Tuning a nanobody against a winged helix-turn-helix regulator

The starting design is a 120-residue nanobody that sits against a mostly helical face of its target, a winged helix-turn-helix transcriptional regulator from Sphingomonadales. Every structure and outcome here is computed, and none comes from a measurement.

The target sequence: MKPTDLAELKVNATRMAGRLRLMSHPERLLMLCRMDEGEVSVTELVGLTGLSQSAVSQHLALLRDEGVVSIRGEAQTRFYSLSDPIVRGTIHALCDLCEQHCV

The starting nanobody: QVQLVESGGGLVQAGGSLRLSCAASGSTSGIGRMGWYRQAPGKQREVVATSYGSGYTYYADSVKGRFTISRDNDKNTVDLQMNNLKPEDTADYYCRAMQFLPGGEIRYYWGQGTQVTVSS

Predicted structure:
């Protein structure tokens, strides 16, 4: 293994671990799963999670700051969607495994 | 409640093609991914392909390159184009849909199934 290959592996592992930490919160994971199905408003995420709007907004700000979600504005409504390919791929893998074991 | 109705199954010779269709009706608000599963005699049900609401698709390795899933979100339909069919593709094919509901409830629905038989 070349020294540069080891350095690249360590950076990728750190990035991947950061993504996993973002998904480890139950309400954030639920929101991410919903956003993987298409864009969604803050109001819908409040209804889905049962959290306050301020709590949902704090979770969304964290995800946005990490580059995991994208925002689209329409009038006075903001819509969130999942944009990070690592998080999307991880959610798909988890869901696919659940479907295989839940049938 | 959501009802799923499959169509398009039948008997086809190996190397042939079939197109399956699934329509969702009822209270369809909040439907997310829709997909196709199959169960061959004596085997466990397995995922074939999944279409996510975002447009992402998943395919089982055994069907990659031969099957194509497509979805019409306006009509709540999901189709499976099956090309170059093999006898091992013989199975009951089931449509499945996932629905997000208020309060964190997630529901899954299954269709009645449609039989695909591939003769050699």
């Amino acid at each position: 293994m070349k020294p540069t290959d080891l350095a690249e592996l360590k950076v990728n592992a750190t990035r991947m671990a950061g993504r996993l930490r973002l998904m480890s919160h139950p309400e954030r994971l639920l929101m991410l799963c919903r956003m993987d199905e298409g864009e969604v408003s803050v109001t819908e995420l409040v209804g889905l999670t049962g959290l306050s709007q301020s709590a949902v907004s704090q979770h969304l700000a964290l995800l946005r700051d990490e580059g995991v979600v994208s925002i689209r504005g329409e009038a006075q409504t903001r819509f969130y969607s999942l944009s990070d390919p690592i998080v999307r791929g991880t959610i798909h893998a988890l869901c696919d495994l659940c479907e295989q074991h839940c049938v | 409640q959501v009802q799923l109705v499959e169509s398009g199954g039948g008997l086809v010779q190996a190397g042939g093609s079939l197109r399956l269709s699934c329509a969702a009706s009822g209270s369809t608000s909040g439907i997310g991914r829709m997909g196709w599963y199959r169960q061959a005699p004596g085997k466990q049900r397995e995922v074939v392909a999944t279409s996510y609401g975002s447009g992402y698709t998943y395919y089982a390795d055994s069907v990659k390159g031969r099957f194509t899933i497509s979805r019409d979100n306006d009509k709540n339909t999901v189709d499976l184009q099956m090309n170059n069919l093999k006898p091992e593709d013989t199975a009951d094919y089931y449509c499945r849909a996932m629905q997000f509901l208020p309060g964190g409830e997630i529901r899954y629905y299954w269709g009645q199934g449609t039989q695909v038989t591939v003769s050699s």

Residues are numbered sequentially along each chain, not by an antibody scheme. The nanobody's first two binding loops, CDR1 and CDR2, meet a largely acidic patch that includes target Asp36, Glu37, His92 and Asp96. In CDR3, Phe100 nestles among target Cys33, Arg34, Glu37 and Leu48, while the loop's backbone pairs with target Gly47 and Leu48. Framework residues reach target Glu99 and Val103. Each variant is made from the best design so far, called the parent.

What happens when glycine 32 goes to serine and glycine 103 to arginine? Predicted binding is weaker. In the parent, binder Gly32 grazes target Glu37 and binder Gly103 hydrogen bonds to target Gly47, backbone to backbone. The variant cannot be placed reliably on the target, and neither substitution can be blamed alone.

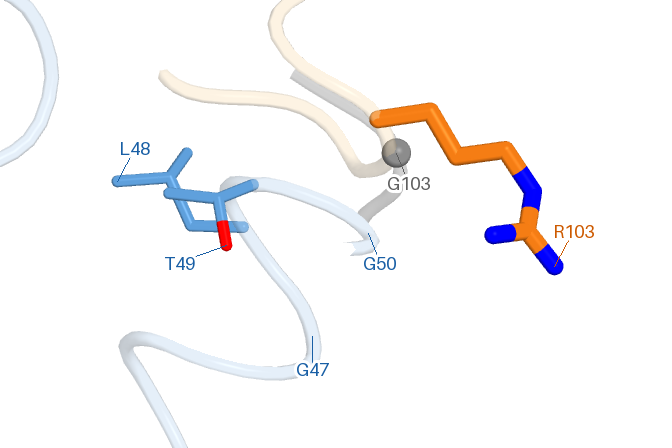
Glycine 103 to arginine near target Gly47 to Gly50, with the old residue in gray, the new one in orange and the target in blue. Throughout, dashed lines are the polar contacts of just the one model drawn; some don't hold up in repeat predictions, and the text doesn't count them.

What about arginine 96 to glycine with glycine 104 to phenylalanine? This ranks worse. Binder Arg96 has a salt bridge to target Glu99 in the parent, and binder Gly104 pairs with the backbone of target Leu48. Losing the charge or crowding the loop could each hurt, but the variant's position is too uncertain to tell.

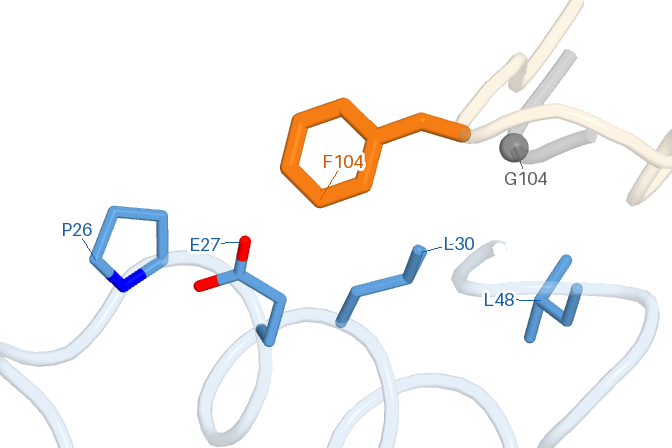
Glycine 104 to phenylalanine, with target Pro26, Glu27, Leu30 and Leu48.

How does serine 54 to leucine fare? Predicted affinity falls. The serine hydrogen bonds to the backbone of target Asp36, and its own backbone bonds to that of Glu37. Leucine has no hydroxyl to offer, which may matter, although no dependable model of the complex emerges.

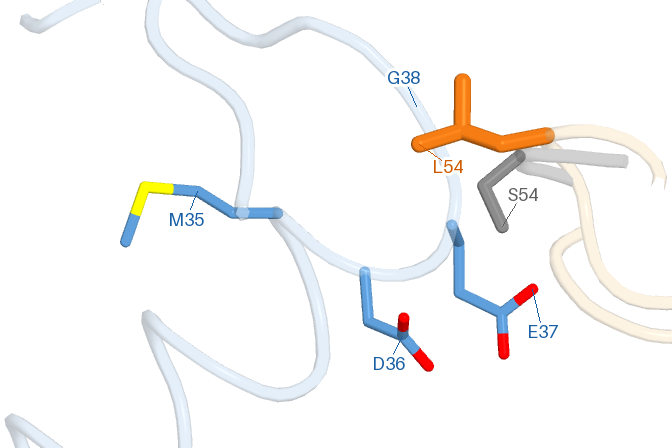
Serine 54 to leucine beside target Met35 to Gly38.

What if glycine 32 goes to proline, tyrosine 56 to glutamine and glycine 103 to asparagine? The modelled interaction gets weaker, and the starting design remains the parent. The variant gives up flexible glycines near target Glu37 and Gly47, along with the ring resting on target His92. It finds no clear placement, so these effects cannot be separated.

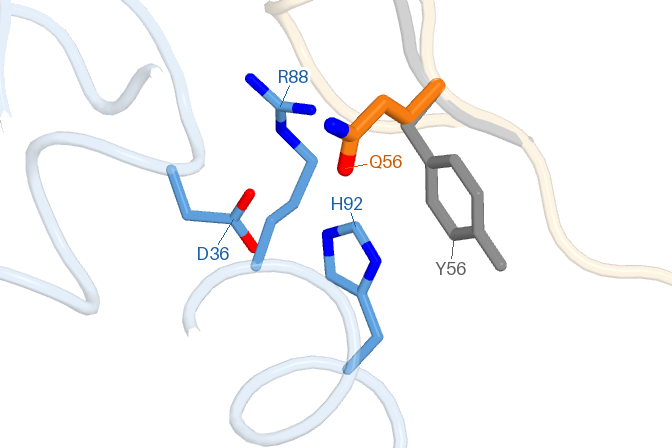
Tyrosine 56 to glutamine, overlaid on the parent's pose, with target Asp36, Arg88 and His92.

And glycine 103 to isoleucine alone? Predicted binding is stronger, and this variant becomes the parent. Binder Ile103 keeps the backbone hydrogen bond to target Gly47 and adds one to Leu48, although binder Tyr37 stops packing against target Glu99. Isoleucine is much less flexible than glycine and may hold the loop in a shape suited to this pairing.

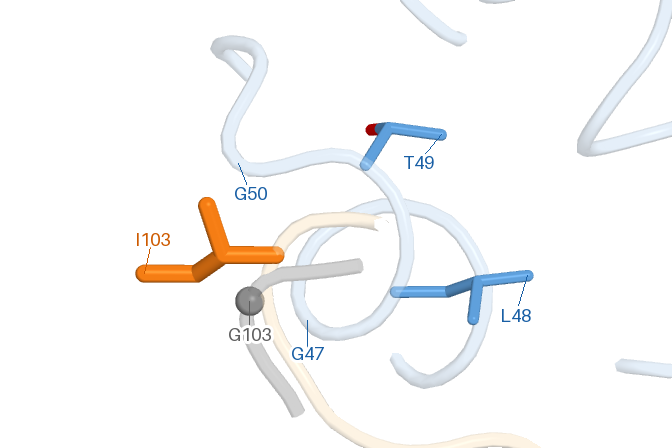
Glycine 103 to isoleucine alongside target Gly47 to Gly50.

What comes of isoleucine 31 to leucine with tyrosine 52 to asparagine? Predicted affinity rises sharply, and both are carried forward. Where the tyrosine lies against target His92, the smaller asparagine hydrogen bonds to the side chain and backbone of target Asp36 and touches Glu37. Binder Arg33 moves its salt bridge from target Glu37 to Glu99, which also gains contact with binder Val47 and Thr50. Binder position 31 has no lasting contact before or after, so Asn52 is the likelier cause, though the pair does not prove it.

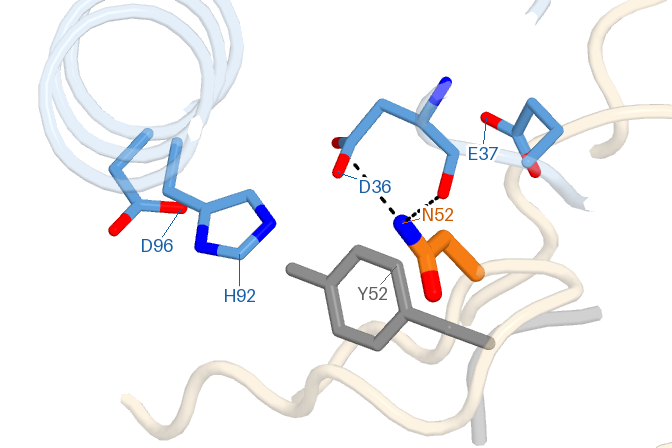
Tyrosine 52 to asparagine among target Asp36, Glu37, His92 and Asp96.

How about serine 54 to valine, tyrosine 58 to glycine and isoleucine 103 to glutamine? The variant ranks about the same, so the parent stays. Valine trades the serine's hydrogen bonds for packing on target Glu37, and glycine gives up the tyrosine's contacts with target Asp96 and Gln100. Glutamine preserves the backbone pairing with target Gly47 and Leu48. Binder Arg96 loses its salt bridge, but a new one between binder Arg33 and target Asp96 may offset the losses.

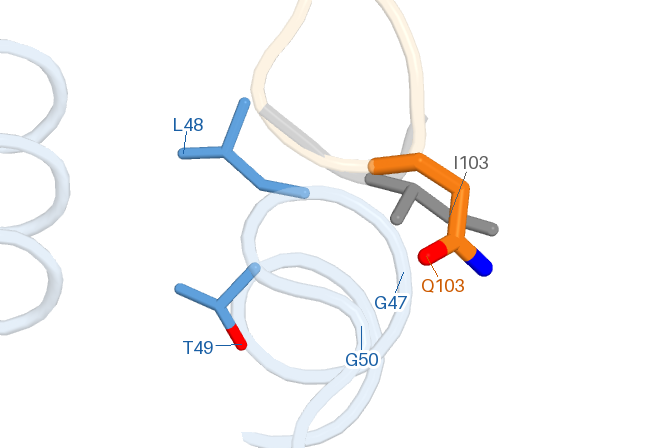
Isoleucine 103 to glutamine next to target Gly47 to Gly50.

What does arginine 96 to serine do? Predicted binding is weaker. The arginine forms a salt bridge with target Glu99, while the short, neutral serine makes no steady contact. Losing that charge pair is the simplest explanation in this parent.

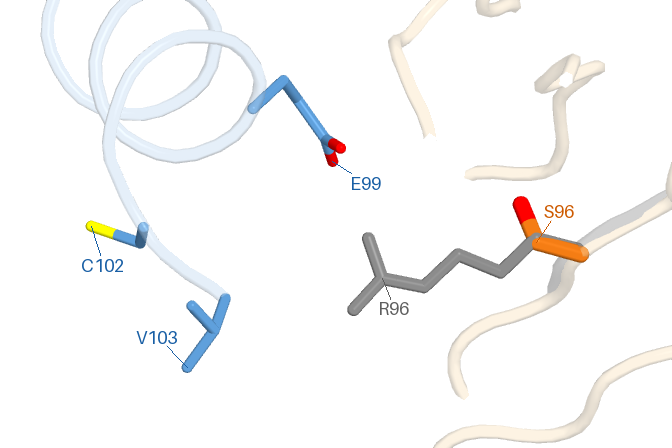
Arginine 96 to serine, with target Glu99, Cys102 and Val103.

What follows from glycine 53 to arginine, tyrosine 58 to asparagine and tyrosine 108 to phenylalanine? The modelled interaction gets stronger, making this the new parent. Binder Arg53 keeps the backbone hydrogen bond to target Glu37 and now packs against it, bringing positive charge to an acidic patch. Binder Asn58 still touches target Asp96 but releases Gln100, and binder position 108 stays out of steady contact. Elsewhere, binder Arg33 gains a salt bridge to target Asp96 and binder Thr50 a hydrogen bond to target Glu99, while binder Arg96 loses its bridge. No single substitution can claim the gain.

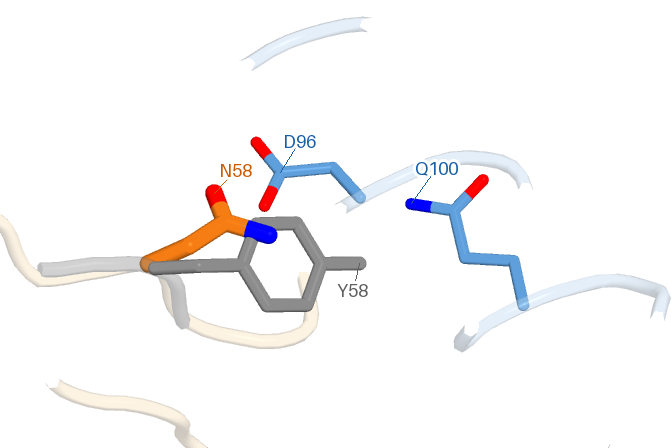
Tyrosine 58 to asparagine beside target Asp96 and Gln100.

What about glycine 32 to arginine with arginine 53 to asparagine? It ranks far worse. Unlike the glycine, binder Arg32 reaches target Glu44 for a salt bridge, but it also presses against the like-charged target Arg34. Binder Arg33 loses its backbone hydrogen bond to target Glu37. Since binder Asn53 keeps the old contacts, repulsion at position 32 is a plausible, unproven cause.

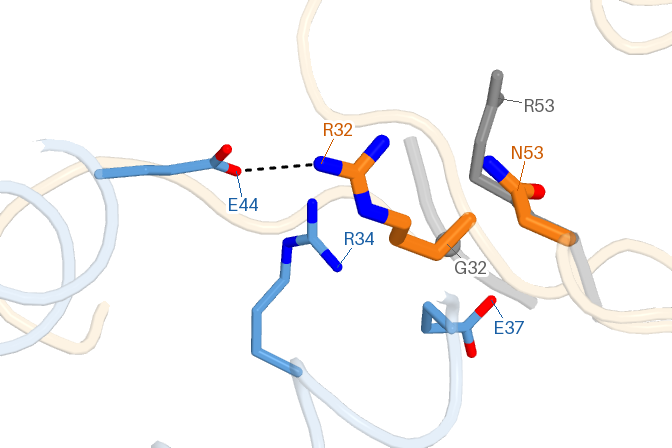
Glycine 32 to arginine and arginine 53 to asparagine, with target Arg34, Glu37 and Glu44.

How do arginine 33 to asparagine, tyrosine 56 to histidine and phenylalanine 100 to glutamine fare together? Predicted affinity falls steeply, and no trustworthy arrangement appears. In the parent, the arginine pairs with target Asp96 and Glu99, the tyrosine holds His92 and Asp96, and the phenylalanine sits between Leu30 and Leu48. Disturbing any of these could be costly.

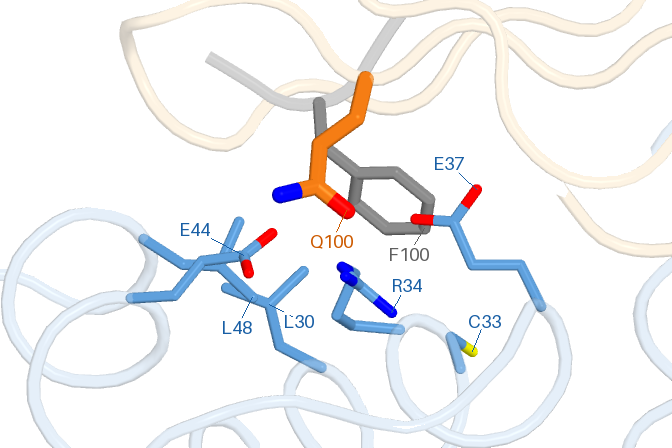
Phenylalanine 100 to glutamine among target Leu30, Cys33, Arg34, Glu37 and Leu48.

And phenylalanine 100 to aspartate by itself? Predicted binding is far weaker. The ring packs against target Leu30, Cys33, Arg34, Glu37 and Leu48, whereas the variant has no reliable placement. A small, charged aspartate probably cannot cover this partly hydrophobic surface, and target Glu37 may repel it.

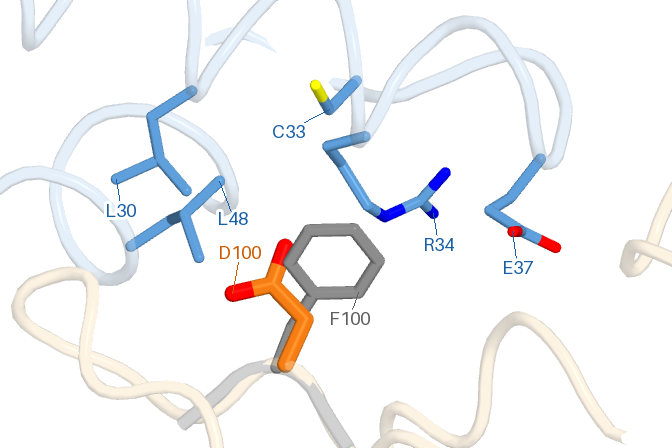
Phenylalanine 100 to aspartate, overlaid on the parent's pose, with target Leu30, Cys33, Arg34, Glu37 and Leu48.

What happens with asparagine 52 to arginine? The modelled interaction gets much weaker. Arginine makes a salt bridge with target Asp36 and touches Glu37 and His92, but it lacks the asparagine's bond to the Asp36 backbone. Binder Thr50 also lets go of target Glu99, suggesting that the long side chain disturbs the nearby fit despite its complementary charge.

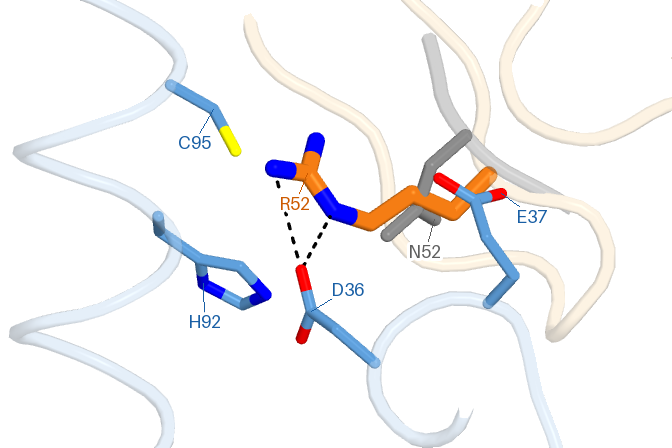
Asparagine 52 to arginine near target Asp36, Glu37, His92 and Cys95.

What about asparagine 52 to glutamine? This too ranks far worse. Glutamine carries the same amide one carbon farther out, and it hydrogen bonds to target Asp36 and His92 but misses the Asp36 backbone. Binder Tyr37 and Val47 lose packing as well. The site appears to depend on reach as much as on chemistry.

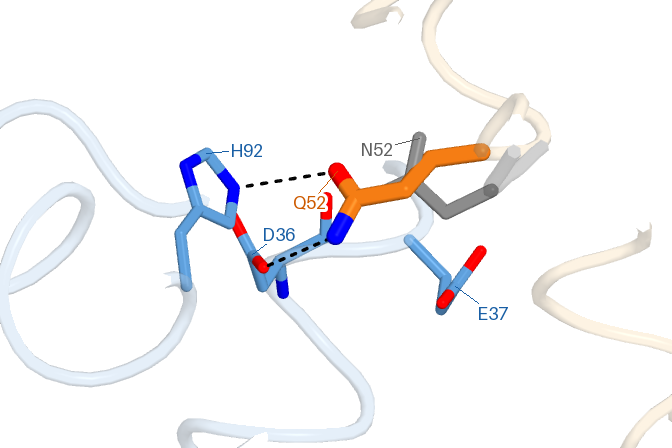
Asparagine 52 to glutamine near target Asp36, Glu37 and His92.

How does threonine 50 to serine with serine 54 to aspartate compare? Predicted affinity is essentially unchanged, and neither is kept. Binder Ser50 retains the hydrogen bond to target Glu99 without the threonine's packing. Binder Asp54 exchanges a bond to the target Asp36 backbone for contact with Glu37. Both positions seem to allow some variation.

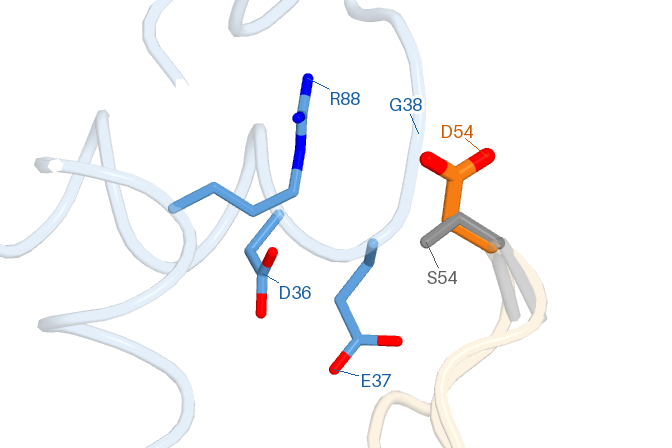
Serine 54 to aspartate, with target Asp36, Glu37, Gly38 and Arg88.

What does tyrosine 56 to tryptophan bring? Predicted binding is much weaker. Tyrosine lies against target His92 and Asp96 and hydrogen bonds to the latter, while tryptophan keeps only the His92 contact. Binder Asn58 picks up a bond to target Asp96, but this apparently cannot replace the fit of the tyrosine's ring and hydroxyl.

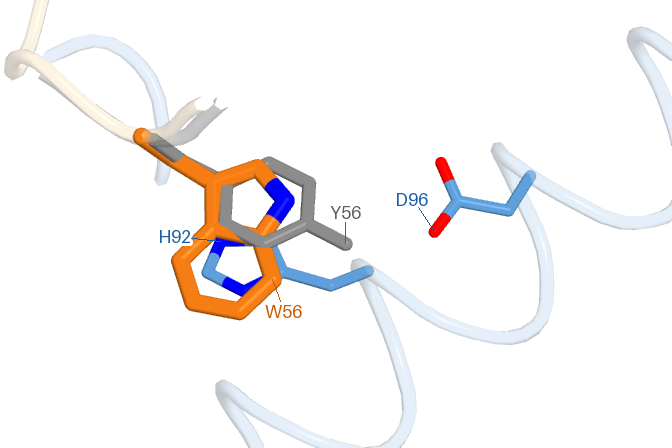
Tyrosine 56 to tryptophan beside target His92 and Asp96.

What if arginine 53 goes to histidine, arginine 96 to glycine and isoleucine 106 to threonine? Predicted affinity falls a long way. Histidine still engages target Glu37, and glycine loses only glancing contacts with target Glu99 and Val103. Threonine abandons the isoleucine's packing on target Leu30, and binder Thr50 parts from target Glu99. Lost hydrophobic contact and reduced positive charge may both contribute.

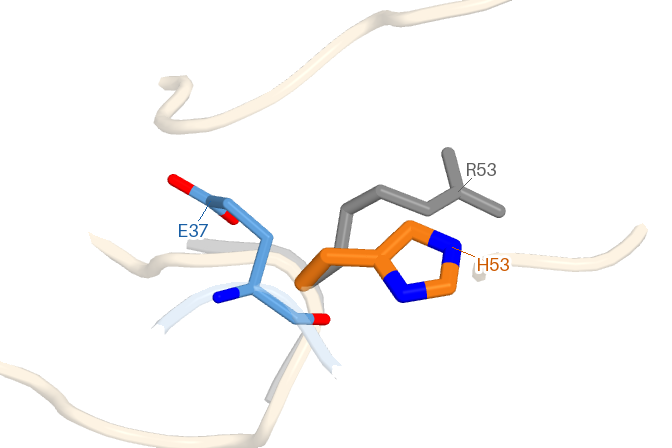
Arginine 53 to histidine next to target Glu37.

How about asparagine 52 to serine, tyrosine 56 to leucine and proline 102 to threonine? The variant ranks far worse and has no well-defined position on the target. The parent's asparagine and tyrosine hydrogen bond to target Asp36 and Asp96 respectively, making their replacement suspect. The proline only brushes target Gly47 and Leu48, but it could help shape the loop.

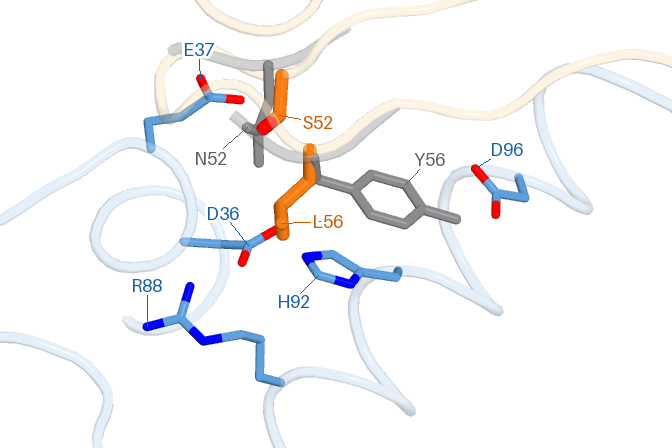
Tyrosine 56 to leucine and asparagine 52 to serine, overlaid on the parent's pose, with target Asp36, Glu37, His92 and Asp96.

What comes of isoleucine 103 to threonine? The modelled interaction gets far weaker. Isoleucine pairs with the backbone of target Gly47 and Leu48 and rests on Gly50, while threonine only skims Gly47. Binder Gly104 takes up a bond to target Gly47, and binder Phe100 loses target Leu30 and Cys33. The loop seems to slip, so the branching that threonine shares with isoleucine is probably not enough to hold it.

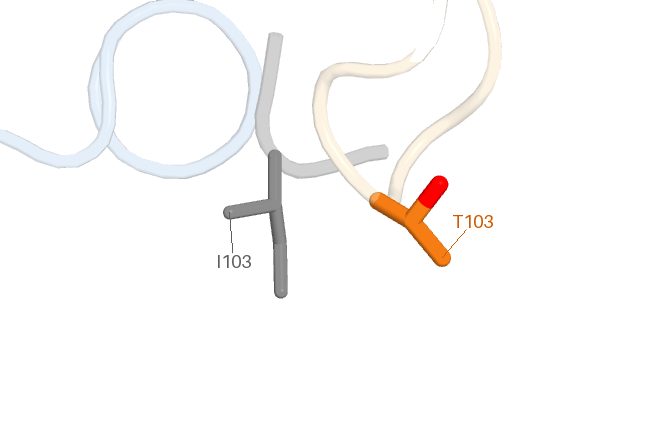
Isoleucine 103 to threonine, with the parent overlaid on the variant's pose and no target residue near enough to draw.

The best design ranks far better than the start and has a confidently predicted interface. It carries isoleucine 31 to leucine, tyrosine 52 to asparagine, glycine 53 to arginine, tyrosine 58 to asparagine, glycine 103 to isoleucine and tyrosine 108 to phenylalanine.

Its sequence: QVQLVESGGGLVQAGGSLRLSCAASGSTSGLGRMGWYRQAPGKQREVVATSNRSGYTNYADSVKGRFTISRDNDKNTVDLQMNNLKPEDTADYYCRAMQFLPIGEIRFYWGQGTQVTVSS

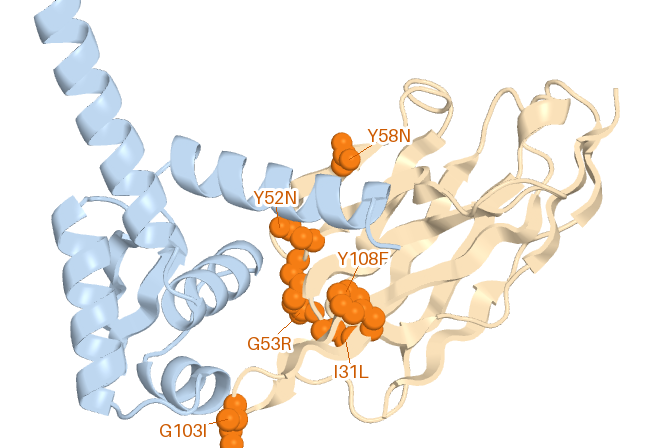
The final complex, with the target in pale blue, the nanobody in pale orange and side chains that differ from the start as orange spheres.

On the target's acidic patch, the predictions favor polar side chains of closely matched size. That means a short amide at binder position 52 for the side chain and backbone of target Asp36, and a tyrosine at 56 spanning target His92 and Asp96. Binder Arg33 supplies positive charge for target Asp96 and Glu99, though it is never changed alone. Around target Leu30 and Leu48, they favor a hydrophobic CDR3, with a ring at 100, probably helped by Ile106, and a residue such as isoleucine at 103 that preserves backbone pairing with target Gly47 and Leu48. Binder positions 50, 54 and 58 look more forgiving, although leucine at 54 ranks worse in the starting design. The predictions argue against longer side chains at binder position 52, tryptophan at 56, an acid at 100, threonine at 103 and, less certainly, a positive charge beside target Arg34.